Client: My target is a KaiB domain-containing protein from Gemmatimonadota: MTVRLVLYVAGDTPRSRSARATLEWLADGGAEAVETEVVDVVEAPERADAARILLTPTLVREEPLPQRRVVGDLRVGAQVAEALGLSRAPRPPTEQQP

The starting nanobody, numbered sequentially, is: QVQLVESGGGLVQAGDSLRLSCAASGRTSDFYAMGWFRQAPGKERERVASIDLSVDTIDYADSVKGRFTISRDNAKRTLYLQMNTLKPEDTAVYYCAAALIYSNDYWGQGTQVTVSS

Predicted structure:
Amino acid sequence: MTVRLVLYVAGDTPRSRSARATLEWLADGGAEAVETEVVDVVEAPERADAARILLTPTLVREEPLPQRRVVGDLRVGAQVAEALGLSRAPRPPTEQQP
Amino acid sequence: QVQLVESGGGLVQAGDSLRLSCAASGRTSDFYAMGWFRQAPGKERERVASIDLSVDTIDYADSVKGRFTISRDNAKRTLYLQMNTLKPEDTAVYYCAAALIYSNDYWGQGTQVTVSS
């Protein structure tokens, strides 16, 4: 099953940069194929409206169904992965290896 | 669980005002954002106004700036939309929505606003 993630951000803010880093970590770290897309709502507001985005950043798991979302502060990748039902190692303070 | 219930819609004439209310119940302390969307017949749903509850910032769609005001009463767990100088193009079903940081969004049932010319 391919996982599909869409990240909605507004420009280049600290929250947006943290969210992009989390998305890259999620895409890189698991056994499943992950498709990702980043939507900047300043450039494509109609996309955000269609997706019913209340605020940015918002990370949406479009597949597998049912849809899941995480809103606001996406700095803690392990919590984001858990909320989206993804099997990922927790983000370590340095590394998760001995 | 979270439940959102809208009220205050109705039929009004152009130039009139209406105030929509959205009563929230359940685990409302975890809300990260709240807002109003609307959908007119034959059109796509659009965001009208939203508030980031973590920093209390508000954003409005360009089509309603200067005419609509979003506000909230934390003691009553209620979100408001004050709609002034209503136009026929504001005719739509208005939806209240809330987002939690690690959960899907919650939506109300919608309330109809009809503005006749």

Consultant: All the structures and outcomes I describe are computed predictions, not laboratory measurements.

Client: For my report, what is the expected effect of N104Y on binding?

Consultant: It is expected to diminish binding. The substitution replaces a small amide in the binder's CDR3 with a large aromatic ring. Neither the starting sequence nor this candidate has a reliable placement on the target, so no contact explains the drop. The starting sequence remains the working design.

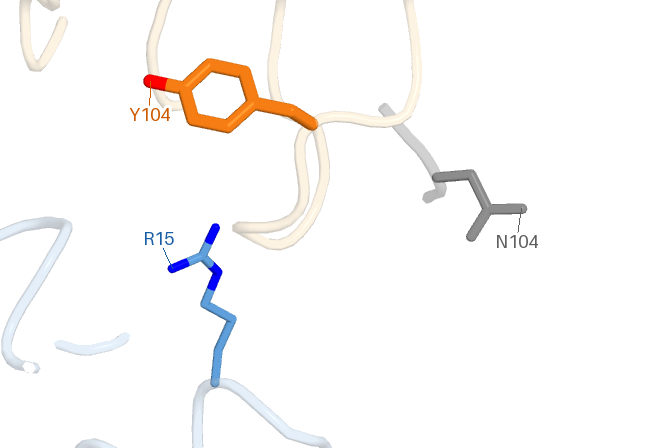
N104Y near target R15, with the old binder laid onto the new pose, the old side chain gray, the new one orange and target residues blue. Only one of the repeated predictions is pictured each time, with dashes for its possible hydrogen bonds; the discussion ignores those that don't recur across predictions.

Client: Weaker or stronger: the binder with D52L?

Consultant: Weaker, in the prediction. Leucine removes a negative charge from CDR2. That could cost a polar interaction, but with both poses uncertain this is only a guess. The binder keeps D52.

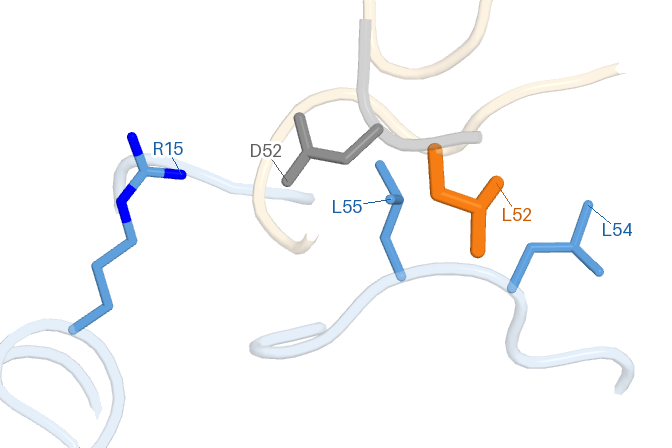
D52L with target R15, L54 and L55.

Client: Can I order G35M without worrying about losing binding?

Consultant: No, binding is predicted to drop. Methionine needs room that glycine, at the end of CDR1, does not. Crowding is possible, though there is no dependable pose in which to check it.

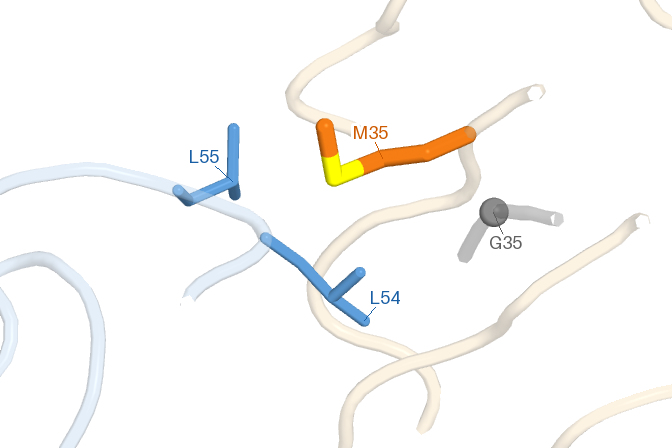
G35M with target L54 and L55.

Client: What is the expected effect of Y102R?

Consultant: It is expected to reduce binding. A CDR3 aromatic ring gives way to a flexible, positively charged chain. The binder's placement stays unresolved, so I cannot name a contact lost or gained.

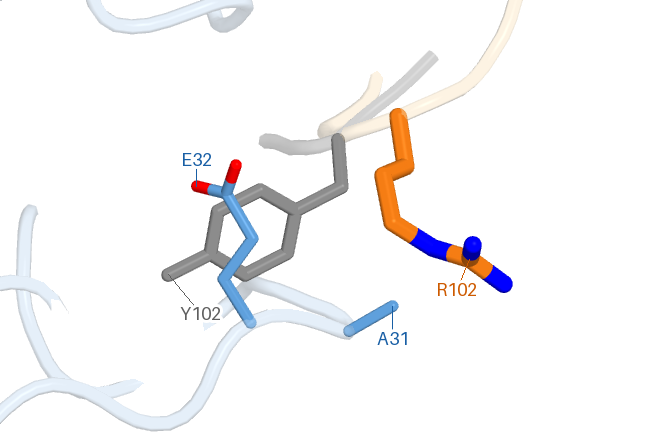
Y102R with target A31 and E32, the old binder laid onto the new pose.

Client: And Y102D, weaker or stronger?

Consultant: Predicted weaker, again without a trustworthy pose. Since both charges fare worse than tyrosine, I infer that this position prefers a ring, or at least an uncharged side chain.

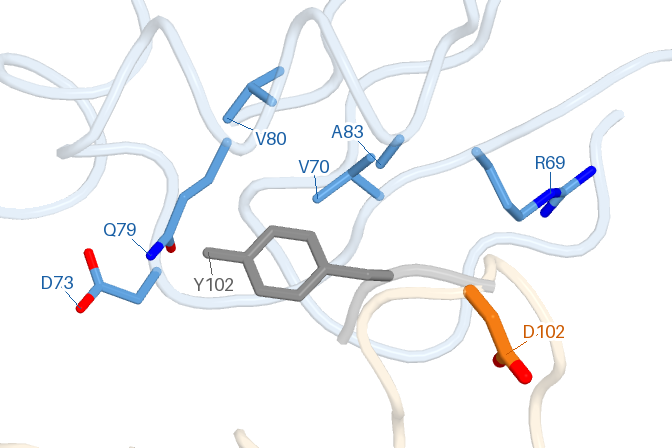
Y102D with target R69, V70, D73, Q79, V80 and A83.

Client: Can I order A98Y without risking binding?

Consultant: No, the prediction is for a drop. This puts a bulky ring in place of a methyl group at the base of CDR3. It might disturb the loop, but the poses are too uncertain to say. The working design is still the starting sequence.

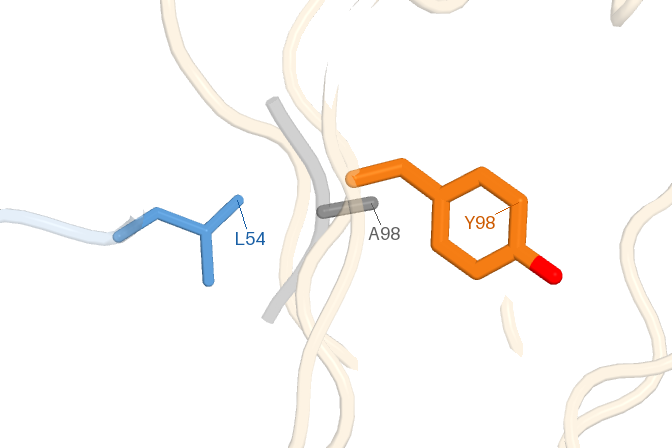
A98Y beside target L54.

Client: What should I expect from I101R?

Consultant: It is expected to enhance binding, and the binder now takes a defined position. In CDR3, its R101 makes a backbone-to-backbone hydrogen bond with V71 on a target strand. It also hydrogen bonds to the backbone of target D73 and rests against that residue. Arginine's reach and hydrogen-bond donors plausibly suit this spot, whereas isoleucine's side chain has no donors. This candidate becomes the working design.

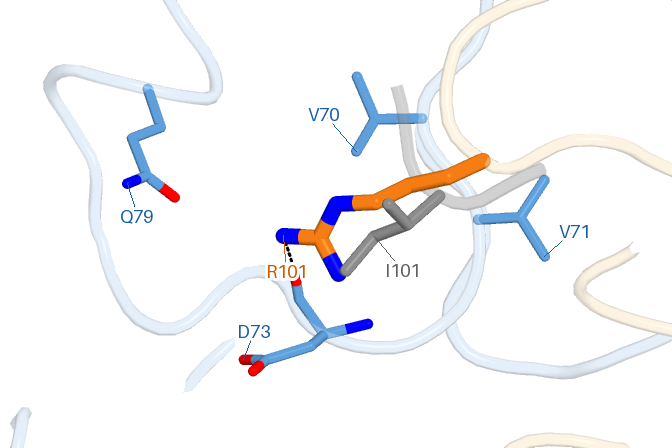
I101R with target V70, V71, D73 and Q79.

Client: Weaker or stronger with V55D added?

Consultant: Neither, by the prediction. Binder V55, in CDR2, only grazes target R15, while aspartate forms a salt bridge with it. The pairing may just repay the cost of drawing two charged groups away from water. The working design keeps valine.

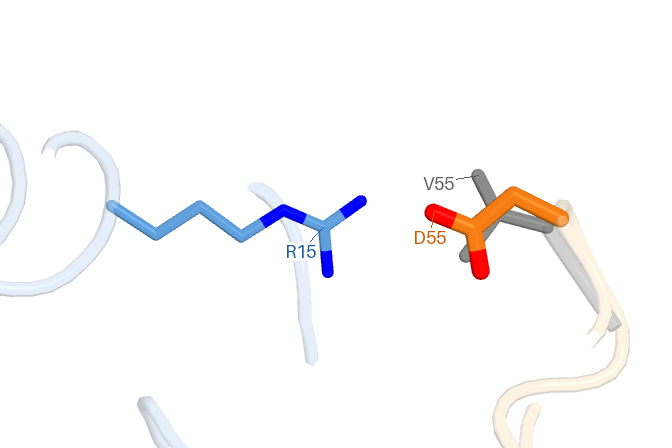
V55D beside target R15.

Client: Can I order R101G without losing binding?

Consultant: No, predicted binding falls sharply. Arginine's contacts with target V71 and D73 give way to an uncertain pose. Glycine could in principle make the same backbone bond, so I infer that the side chain helps hold the loop in place. R101 stays.

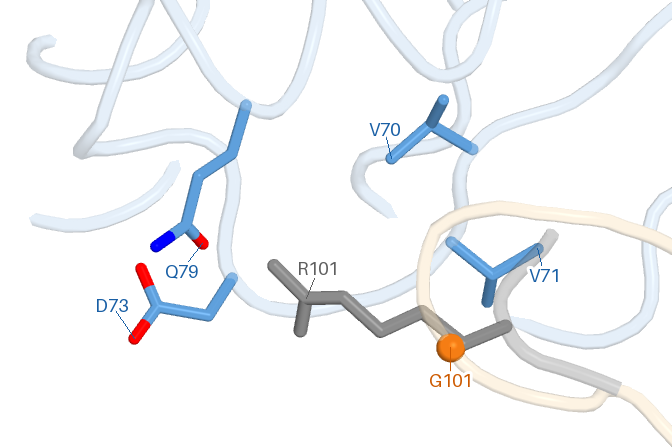
R101G with target V70, V71, D73 and Q79.

Client: What is the expected effect of L100W?

Consultant: It is expected to diminish binding. Leucine and tryptophan at this CDR3 position both merely brush target V71, so the extra bulk buys no packing. Elsewhere, binder R101 gains a hydrogen bond to the V71 backbone, but binder E46 comes close to target D49. Repulsion between those acids may contribute to the loss, and L100 is retained.

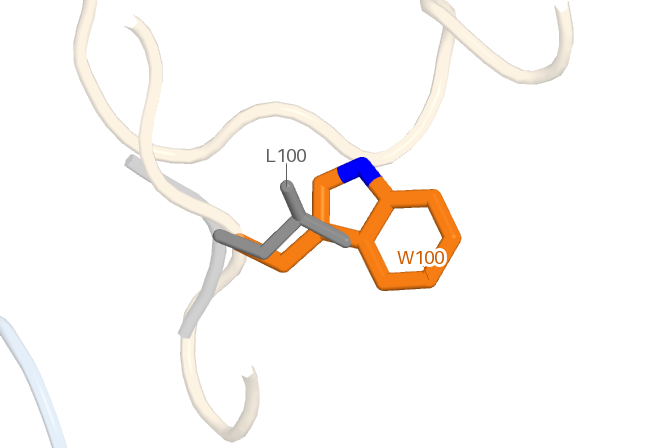
L100W, with no target residue close enough to be drawn.

Client: Is the binder weaker or stronger with Y32L?

Consultant: Stronger, as modelled. In CDR1, tyrosine lies against target L55, V71 and G72, while leucine keeps only V71. Binder A99 gains packing on target L54, but binder R47 and S50 lose theirs, and S50 also loses its hydrogen bond to the L54 backbone.

These contacts do not readily explain the gain, though a smaller nonpolar side chain may let the loops settle more comfortably. The working design is now Y32L+I101R.

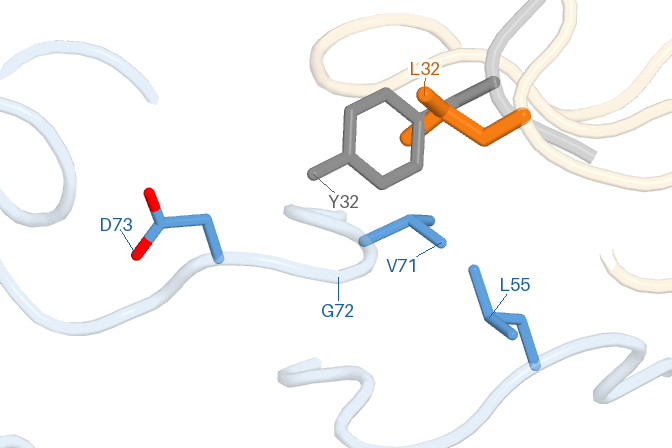
Y32L with target L55, V71, G72 and D73.

Client: Can I order R101T without worrying about binding?

Consultant: No, binding is predicted to drop. Threonine preserves the backbone pairing with target V71 but loses both the hydrogen bond and the packing at target D73. That suggests the backbone bond is only part of this position's value, with arginine's longer reach supplying more. We keep arginine.

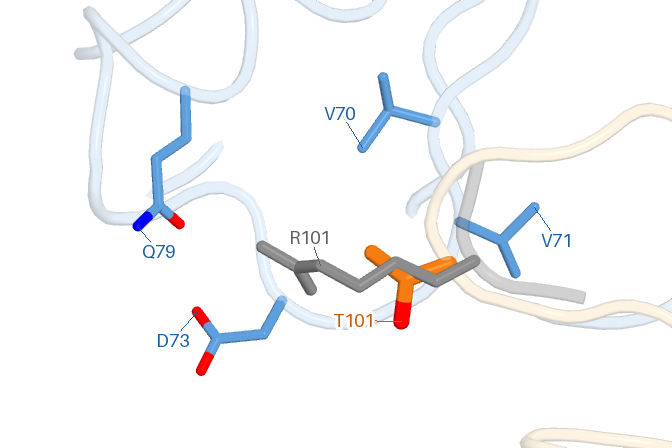
R101T with target V70, V71, D73 and Q79.

Client: What effect is expected from S50Q?

Consultant: It is expected to diminish binding greatly. Binder S50, in CDR2, makes only slight contact with target L54, and with glutamine the complex has no reliable pose. A light contact need not mean spare room: the longer side chain may crowd the space L54 occupies. Serine stays.

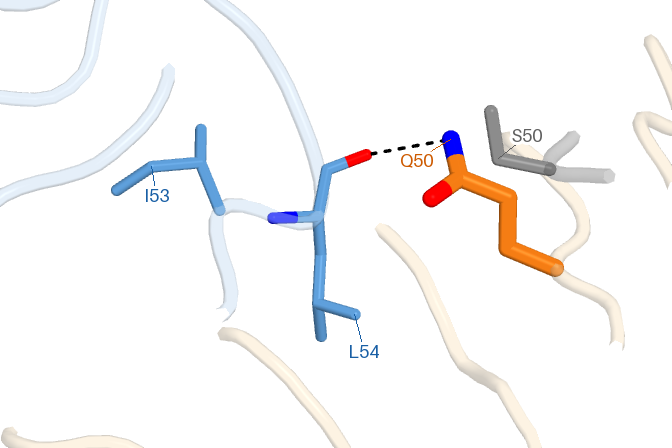
S50Q with target I53 and L54.

Client: Weaker or stronger: N104L?

Consultant: Neither, as predicted. The binder's asparagine skims target Q67, R68 and R69, and leucine skims only Q67. Binder R101 picks up packing on target V70, with no net benefit. Leucine seems to find little to grip in these polar surroundings, so the working design is unchanged.

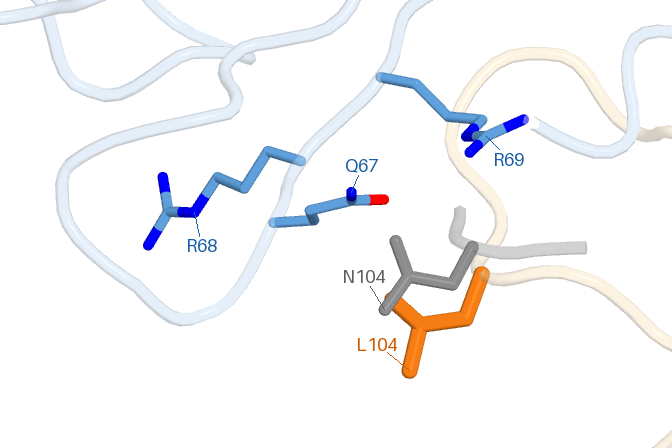
N104L with target Q67, R68 and R69.

Client: Can I order N104Y on the present working design without losing binding?

Consultant: No, a large drop is predicted. Asparagine's faint contacts with target Q67, R68 and R69 are replaced by an unresolved pose. Tyrosine is unfavorable in both backgrounds while leucine is tolerated, so I suspect the ring's size or rigidity more than the loss of the amide. N104 remains.

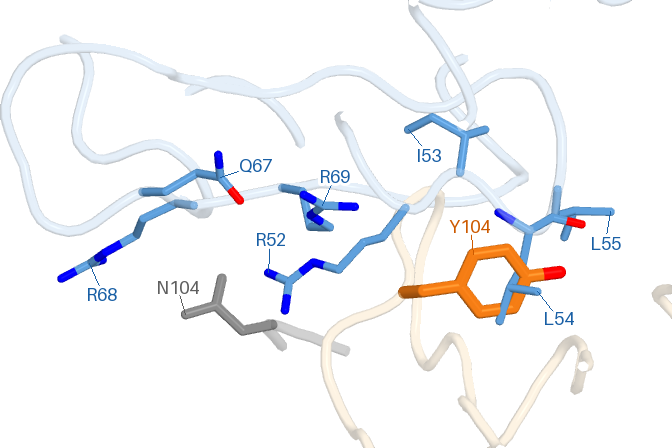
N104Y with target R52, I53, L54, L55, Q67, R68 and R69, the variant laid onto the earlier design's pose.

Client: What is the expected effect of D105L?

Consultant: It is expected to enhance binding greatly. This CDR3 aspartate hardly reaches target R52 and R69, whereas leucine packs against target R52 and L54. Binder N104 also gains a hydrogen bond to target R69, and binder R101 comes to rest on target V70.

An acid might look ideal near two arginines, but this one forms no salt bridge. Arginine also has a hydrocarbon stem, and R52 together with L54 plausibly offers a surface better suited to leucine. The working design becomes Y32L+I101R+D105L.

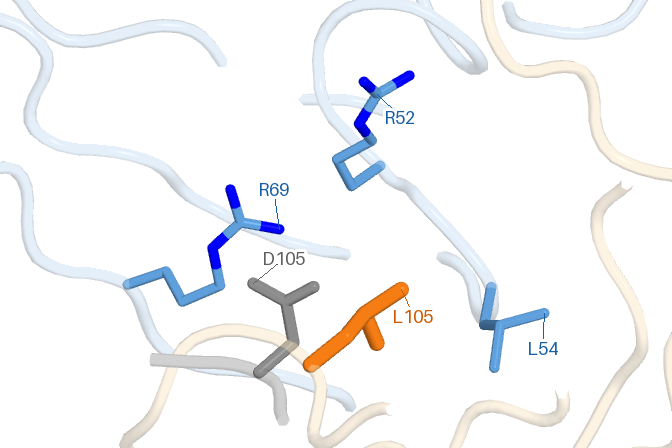
D105L with target R52, L54 and R69.

Client: Weaker or stronger with L100R?

Consultant: Neither, according to the prediction. Like leucine, arginine makes only glancing contact with target V71, which may be why the charge is tolerated. Binder F37 and A99 lose their packing on target L54 without an evident penalty. With nothing gained, leucine stays.

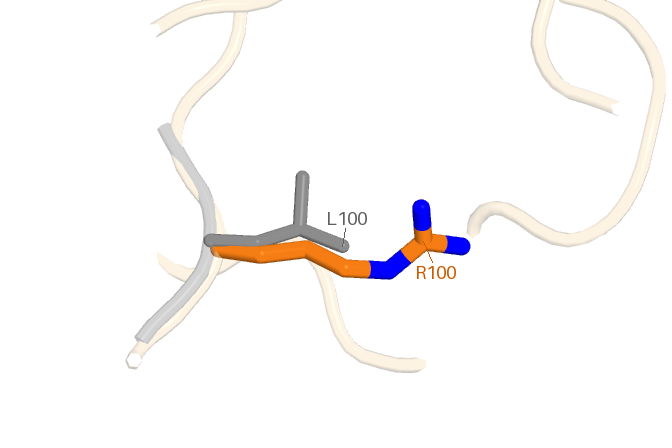
L100R, with no target residue near enough to be drawn.

Client: Can I order R101D without worrying about losing binding?

Consultant: No, predicted binding drops steeply. Arginine packs on target V70 and hydrogen bonds to the backbones of V71 and D73, while aspartate leaves no dependable pose. Its side chain is short, cannot donate those kinds of bonds and would bring negative charge toward target D73. Any of these could contribute, and the working design keeps R101.

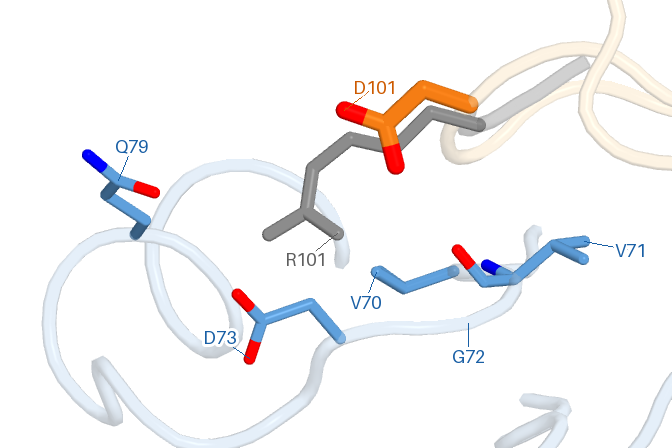
R101D with target V70, V71, G72, D73 and Q79, the variant laid onto the earlier design's pose.

Client: Which design comes out best overall?

Consultant: Y32L+I101R+D105L, which is predicted to bind far better than the starting nanobody and has a confidently modelled interface. Its sequence is: QVQLVESGGGLVQAGDSLRLSCAASGRTSDFLAMGWFRQAPGKERERVASIDLSVDTIDYADSVKGRFTISRDNAKRTLYLQMNTLKPEDTAVYYCAAALRYSNLYWGQGTQVTVSS

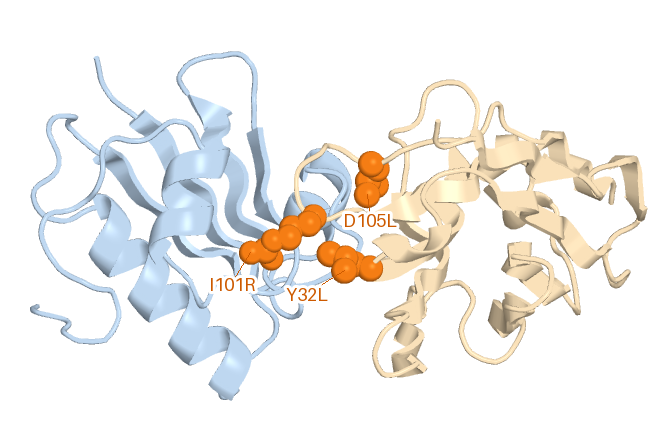
The whole final complex, with the target pale blue, the binder pale orange and the side chains of Y32L+I101R+D105L as orange spheres.

Client: What does this target want from a binder?

Consultant: The predictions favor a binder that engages two areas. One is the target's strand from R69 to V71 and the loop after it. Here they favor arginine at binder position 101, ahead of isoleucine, glycine, threonine and aspartate, apparently because it combines backbone pairing with a hold on target D73. Around it, binder L32 covers target V71, Y102 lies on target V70 and A83, and N104 hydrogen bonds to target R69. That points to a medium nonpolar residue at 32, tyrosine at 102 and a modest side chain at 104.

The other is the target's loop from R52 to L55, where the predictions favor mostly nonpolar packing. Binder A33, F37, R47, S50, A99 and L105 surround target L54, while F37, R45, L105 and W107 meet target R52, so the framework contributes too. Leucine is strongly preferred over aspartate at 105, and position 50 appears to need a small residue. Binder D52 lies against target L55 and forms a salt bridge with target R15, which supports keeping an acid there.

The predictions argue against large residues at binder positions 35, 50 and 98, tryptophan at 100, tyrosine at 104, a short or acidic side chain at 101 and either charge at 102. A further salt bridge from binder position 55 brings no predicted gain, so an added contact is not enough reason to keep a substitution.